# Side-chain swaps in a minibinder for an arsR-type protein

The target is an HTH arsR-type domain-containing protein.

Target sequence: MTSTDPFAAIADPHRRHLLEELRRAPRTVGELAEGLPISRPAVSQHLKALLDCNLVVVNVAGTRRIYSVNNSGFDRLNLWLDQFWS

Starting binder: SRERRRLVRETLSRLADVVERRGSPERFTEADLERDFPEFYRESRGRELAELLEIIAAALAVSPDFARRFFRKARRAR

The two are predicted to dock like this:
């Protein structure tokens, strides 16, 4: 199973919004959907894309799924940038 | 291409300088791009380079580890 492209994941403005909100605090799909003019299933699809790229993680507490930023998941972006620094 | 790599490297170095001066990697408007990245703005006909800048700025805002490594590399490249 290969990861999806983190550049494509972050290129989407809705997904950037989600990352910024999750930087402020861990949140559920419902809480994130309150801040966007898109449906809760659409928010869930965006979160799945971020999860598949390892940019977020999910913690399951009972029936709640609580998302947060995966700080180390951004390492691949730095590795890709290495080609331009040398 | 060699010219594109040069533009990307110069843009990344400029971004590092701009963020250090501002104290924050906040969003960049078109006016910001024209003012702070004039060569990038003039030569960026495709949205690919503009999107790269937005992606990197977002990563800087969201991930402290990404930001620390980014600025370390930018300093070494000087």

All structures and outcomes here are computed by a structural model and remain unverified by experiment.

## 1. F66N/F70M

F66N/F70M leaves a far weaker predicted binder, so the starting sequence remains the working design. These helix 5 phenylalanines together cover target F74, L77, N78, L81 and W85. The mutant cannot be placed reliably, probably because it loses aromatic cover over this largely hydrophobic patch, though neither swap is isolated.

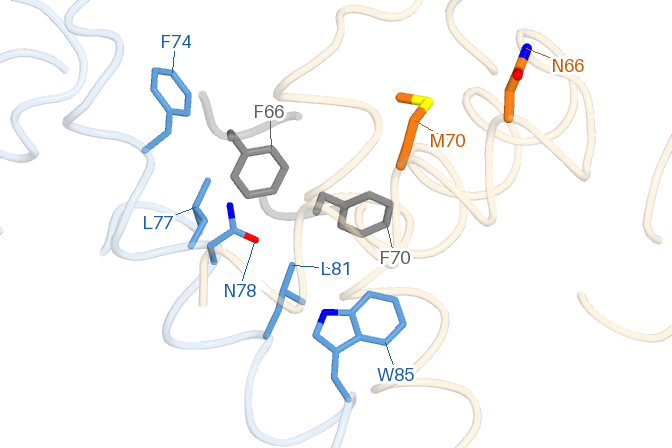
F66N/F70M overlaid on the earlier pose, with old side chains gray, new ones orange, and target F74, L77, N78, L81 and W85 blue. Throughout, dashed lines are the polar contacts of just the one model drawn; the text follows the consensus of the predictions, so the two can differ.

## 2. L12P

The binder with L12P is predicted to fall far short of the working design. L12 rests against target L81, F84 and W85, whereas the mutant has no dependable bound structure. Proline lacks the backbone NH that helices rely on, so it may distort helix 1 besides removing a hydrophobic anchor.

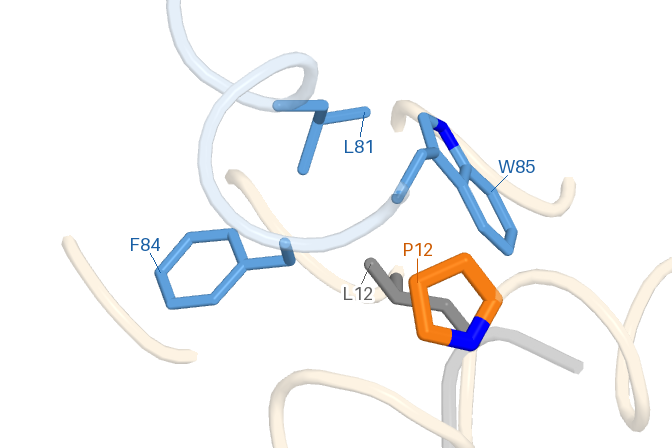
L12P overlaid on the earlier pose, beside target L81, F84 and W85.

## 3. V8I/A61R

In the model, V8I/A61R seems to bind more strongly than the working design, and both swaps carry forward. I8 keeps valine's contact with target F84. On helix 4, A61 only grazes target R23, while R61 forms a salt bridge with target E20. That charge pair is a plausible reason, although I8 may contribute.

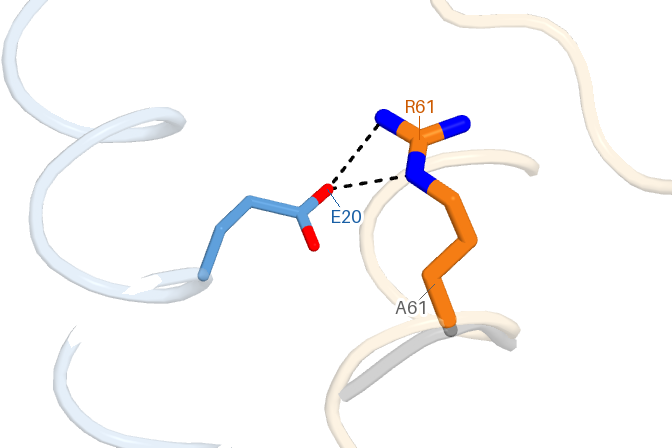
A61R beside target E20.

## 4. E48G

Benchmarked against the working design, E48G ranks far lower for predicted binding. Neither residue touches the target consistently, yet the binder docks differently. Flexible glycine may destabilize helix 4, but direct contacts do not explain the loss.

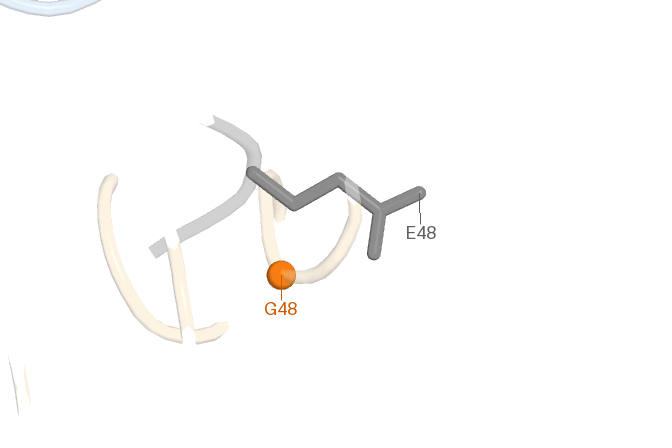
E48G with the old binder overlaid on the new pose and no target residue close enough to draw.

## 5. L12W/S63W

L12W/S63W makes the binder much weaker in the model. W12 retains target L81 and W85 but loses F84. In the loop, S63 hydrogen-bonds to target N71; W63 instead bonds to the target's N70 backbone and spreads across its L19, L55, V69 and L77. Binder A59 and V62 lose target F74, suggesting that the added bulk displaces existing packing.

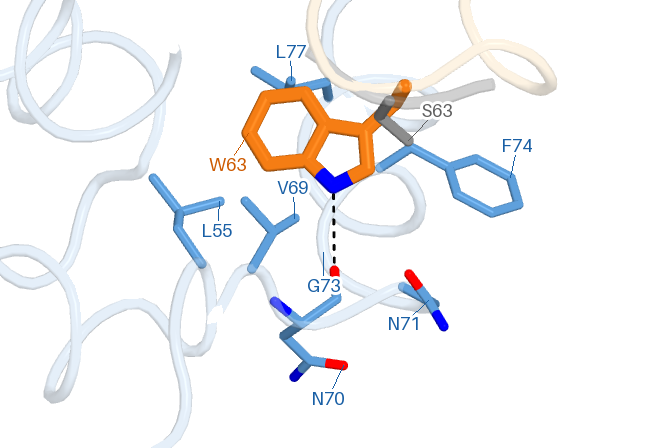
S63W among target L55, V69, N70, N71, G73, F74 and L77.

## 6. S13Y

The binder with S13Y roughly matches the working design in predicted binding and is not kept. Serine only brushes target W85, while tyrosine lies against it. Binder A77 loses its own contact with that tryptophan, which may cancel any gain.

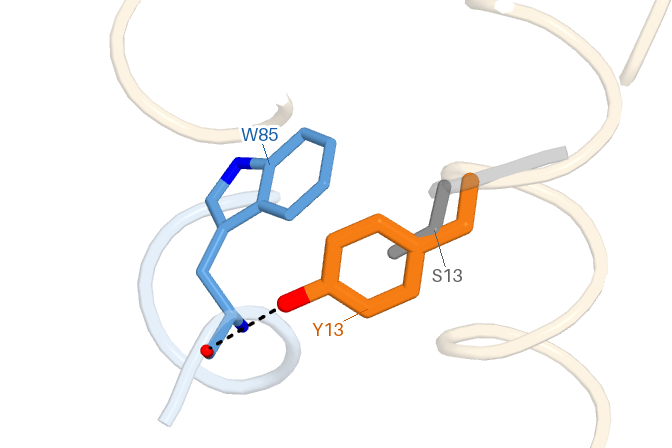
S13Y beside target W85.

## 7. R9V

The R9V mutant appears, in the model, to bind less strongly than the working design. Here R9 reaches target F84 and W85, but valine reaches only F84 and is also less suited to a helix. Binder R27 now sits near target R16, possibly adding repulsion.

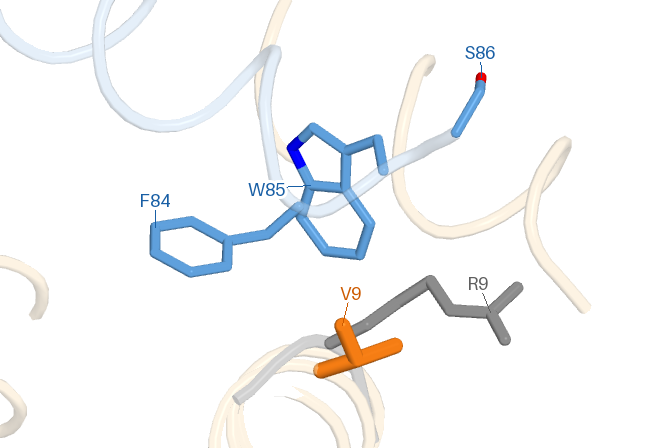
R9V beside target F84, W85 and S86.

## 8. A59R

Compared with the working design, A59R ranks far lower for computed binding. Alanine's methyl group fits against target F74, and the mutant yields no trustworthy placement. This snug, nonpolar site probably cannot house a long, charged side chain.

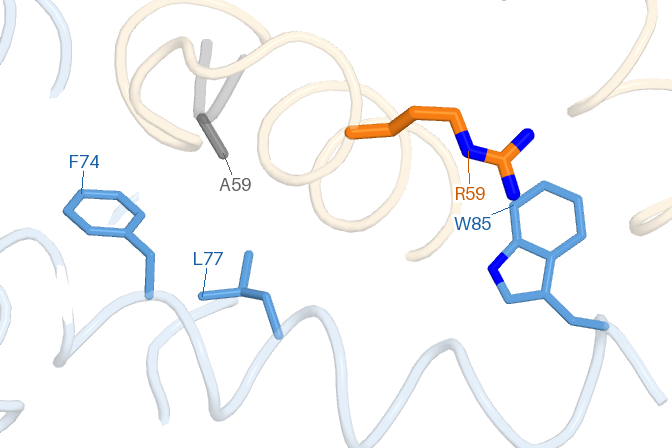
A59R overlaid on the earlier pose, with target F74, L77 and W85.

## 9. D65L

D65L gives a stronger predicted binder and joins the working design. Here aspartate simply rests against target N71. Leucine touches both N71 and S72 of the target, and its backbone hydrogen-bonds to N71. The broader contact may help, as may the lower cost of shielding an uncharged side chain from water.

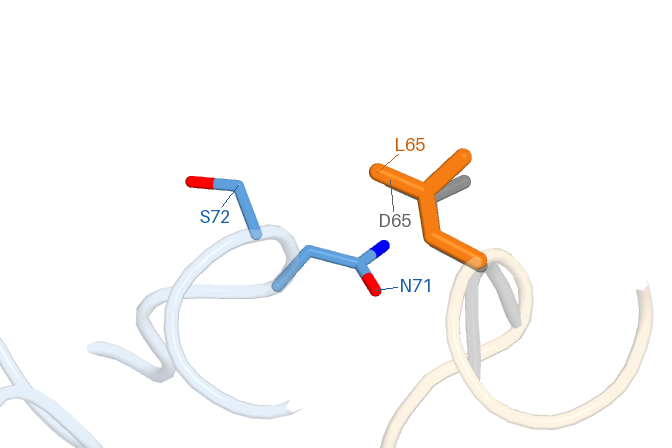
D65L beside target N71 and S72.

## 10. F66Y

The binder with F66Y is expected to underperform the working design by a wide margin. Tyrosine keeps target F74, L77 and N78 but loses L81. The only addition is a hydroxyl, which suggests that this hydrophobic site has little tolerance for a polar ring tip.

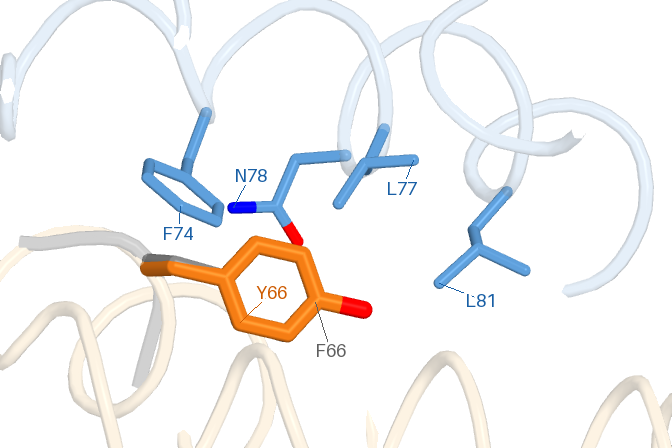
F66Y among target F74, L77, N78 and L81.

## 11. I55Y

Modelling suggests that I55Y binds far less strongly than the working design. Both side chains meet target F7, I10 and A11. However, binder V62 and L65 lose target V69 and S72 respectively, and binder S63 loses a hydrogen bond to target N71. The larger ring may lever helix 4 out of position.

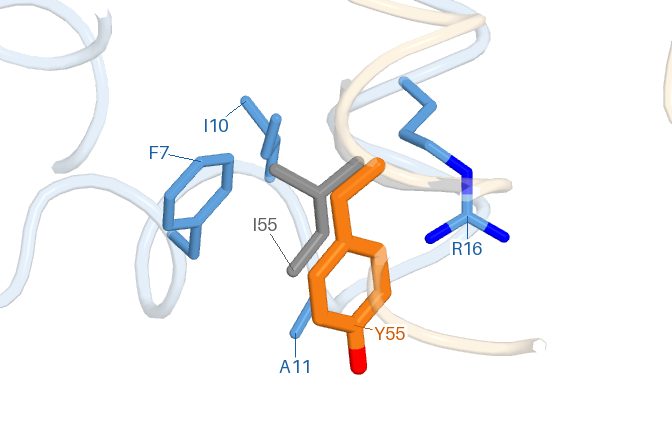
I55Y among target F7, I10, A11 and R16.

## 12. S13L

Set against the working design, S13L ranks higher for predicted binding and is kept. Leucine turns serine's glancing touch on target W85 into hydrophobic packing and, unlike tyrosine, preserves binder A77's contact there. Binder E30 also gains a salt bridge to target R16, and binder E51 meets target A11, so the benefit may be partly indirect.

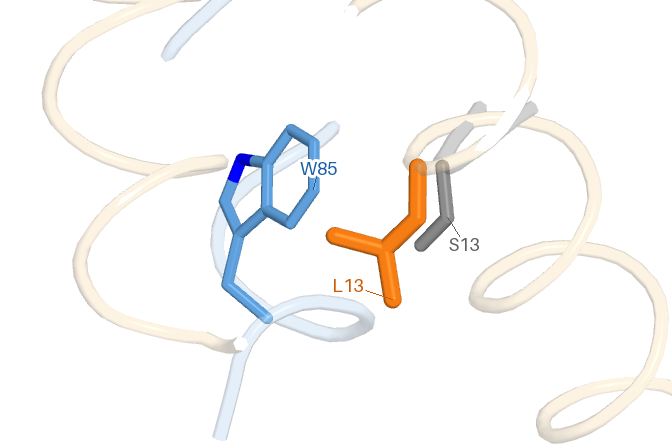
S13L beside target W85.

## 13. R61A/L65D

R61A/L65D, which restores two starting residues, leaves a much weaker predicted binder. A61 gives up the salt bridge to target E20 and a backbone hydrogen bond to target R23. D65 adds a hydrogen bond to target N71 but loses S72, and binder E30 parts from target R16. This mutant alone cannot divide the loss between the swaps.

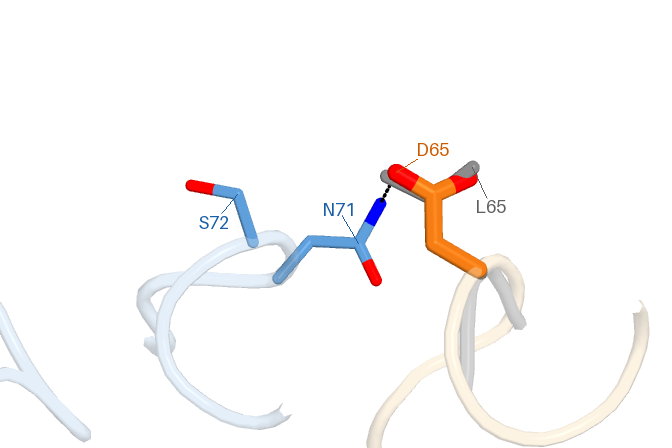
L65D beside target N71 and S72.

## 14. R69E

The binder with R69E is predicted to be about level with the working design and is not adopted. Arginine lies against target N78 and pairs with target D82, while glutamate only skims N78. That salt bridge apparently adds little, perhaps because water competes for both charges.

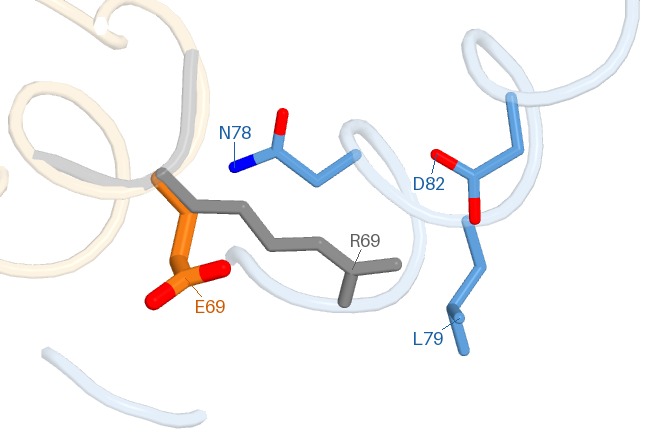
R69E near target N78, L79 and D82.

## 15. E51R/L65D

In the model, E51R/L65D seems to bind about as strongly as the working design, which stays unchanged. Binder position 51 touches target A11 with either charge. D65 again trades contact with target S72 for another hydrogen bond to target N71. The swaps could each be neutral, or they could offset each other.

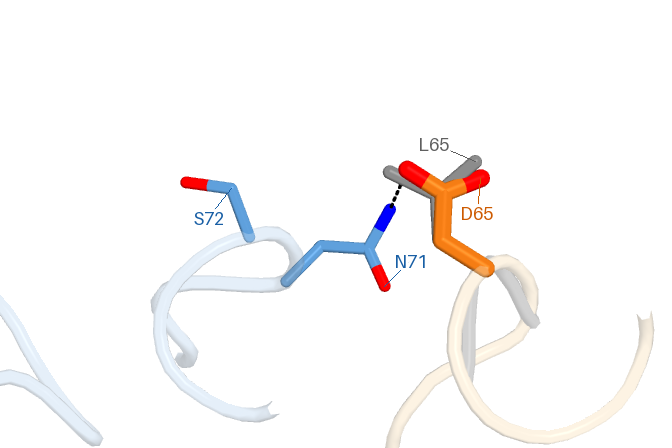
L65D with target N71 and S72.

## 16. L65D

Benchmarked against the working design, L65D alone ranks lower for predicted binding. The extra hydrogen bond to target N71 apparently fails to repay losing target S72 and binder E30's bridge to target R16. By comparison, E51R probably compensates in mutant 15, though its own contacts do not show how, and R61A probably deepens the loss in mutant 13.

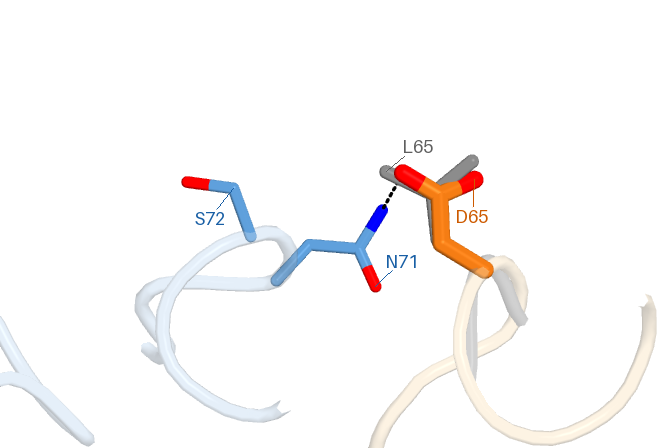
L65D next to target N71 and S72.

## 17. E39G

E39G produces a weaker binder in the model. Neither residue at this helix 3 position has a lasting target contact, yet binder E30 loses target R16, and binder L65 loses its backbone hydrogen bond to target N71. Glycine may loosen the scaffold that positions them.

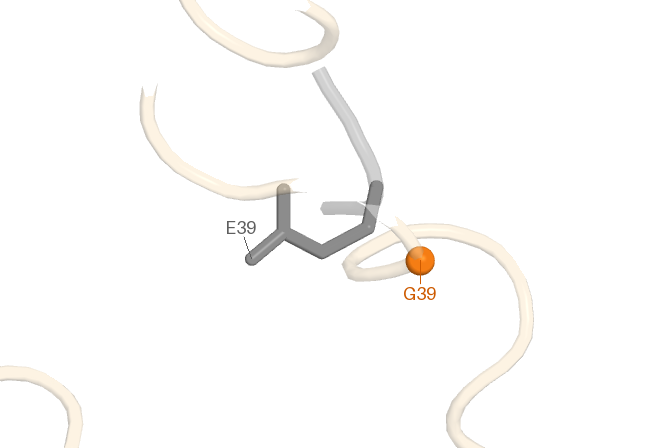
E39G, with no target residue near enough to draw.

## 18. I55F

The binder with I55F is predicted to trail far behind the working design. Phenylalanine keeps target F7 and I10 but exchanges A11 for L77. Binder E51 and L52 lose target A11 and F7 respectively, and binder S63 loses its bond to the target's N71 backbone. Since tyrosine fares similarly, ring bulk is a likelier problem than polarity.

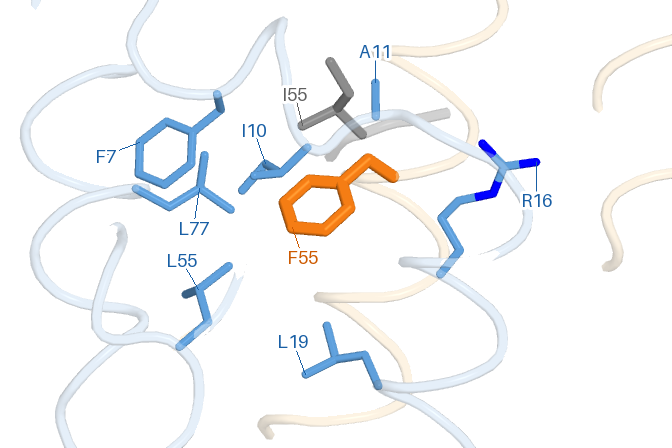
I55F among target F7, I10, A11, R16, L19, L55 and L77.

## 19. R5M/R9D

Modelling suggests that R5M/R9D binds far less strongly than the working design. M5 touches target Q83 and F84 but lacks arginine's hydrogen bond to Q83. D9 keeps target F84 and gains a hydrogen bond to W85. Elsewhere, binder I56 loses target L81, and binder E30 and L65 lose polar bonds. Either swap, or both, may shift how the binder sits.

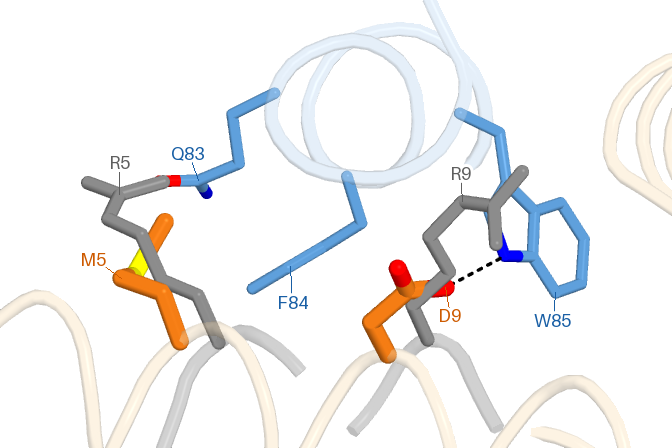
R5M/R9D beside target Q83, F84 and W85.

## The final design

The best design carries V8I/S13L/A61R/D65L and is predicted to bind far better than the starting sequence, with a confidently modelled interface.

Final binder: SRERRRLIRETLLRLADVVERRGSPERFTEADLERDFPEFYRESRGRELAELLEIIAAALRVSPLFARRFFRKARRAR

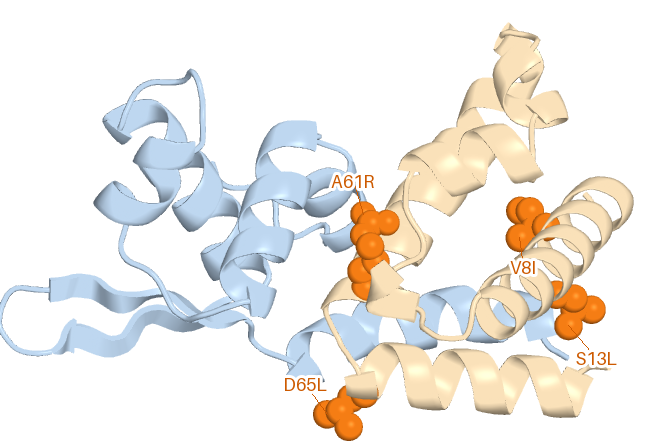
The final complex, with the target pale blue, the binder pale orange, and side chains that differ from the start as orange spheres.

## What this target wants

The predictions favor closely fitted nonpolar side chains at the core: isoleucine at binder position 55 against target F7, I10 and A11, alanine at 59 against target F74, and phenylalanine at 66 against target F74, L77 and L81. Binder I8, L12, L13 and F70 cover the target's L81, F84 and W85 patch, with leucine preferred to serine or tyrosine at 13.

Around that core, they favor leucine at binder position 65 beside target N71 and S72, arginine at 9 along target F84, and probably arginine at 61 opposite target E20. Binder R5 and S63 supply hydrogen bonds that seem worth keeping, although neither is swapped alone. Binder position 69 tolerates charge reversal.

The predictions argue against aromatic rings at binder position 55, arginine at 59, a ring hydroxyl at 66 and proline at 12. They also disfavor glycine at binder positions 39 and 48, even though neither makes steady contact with the target.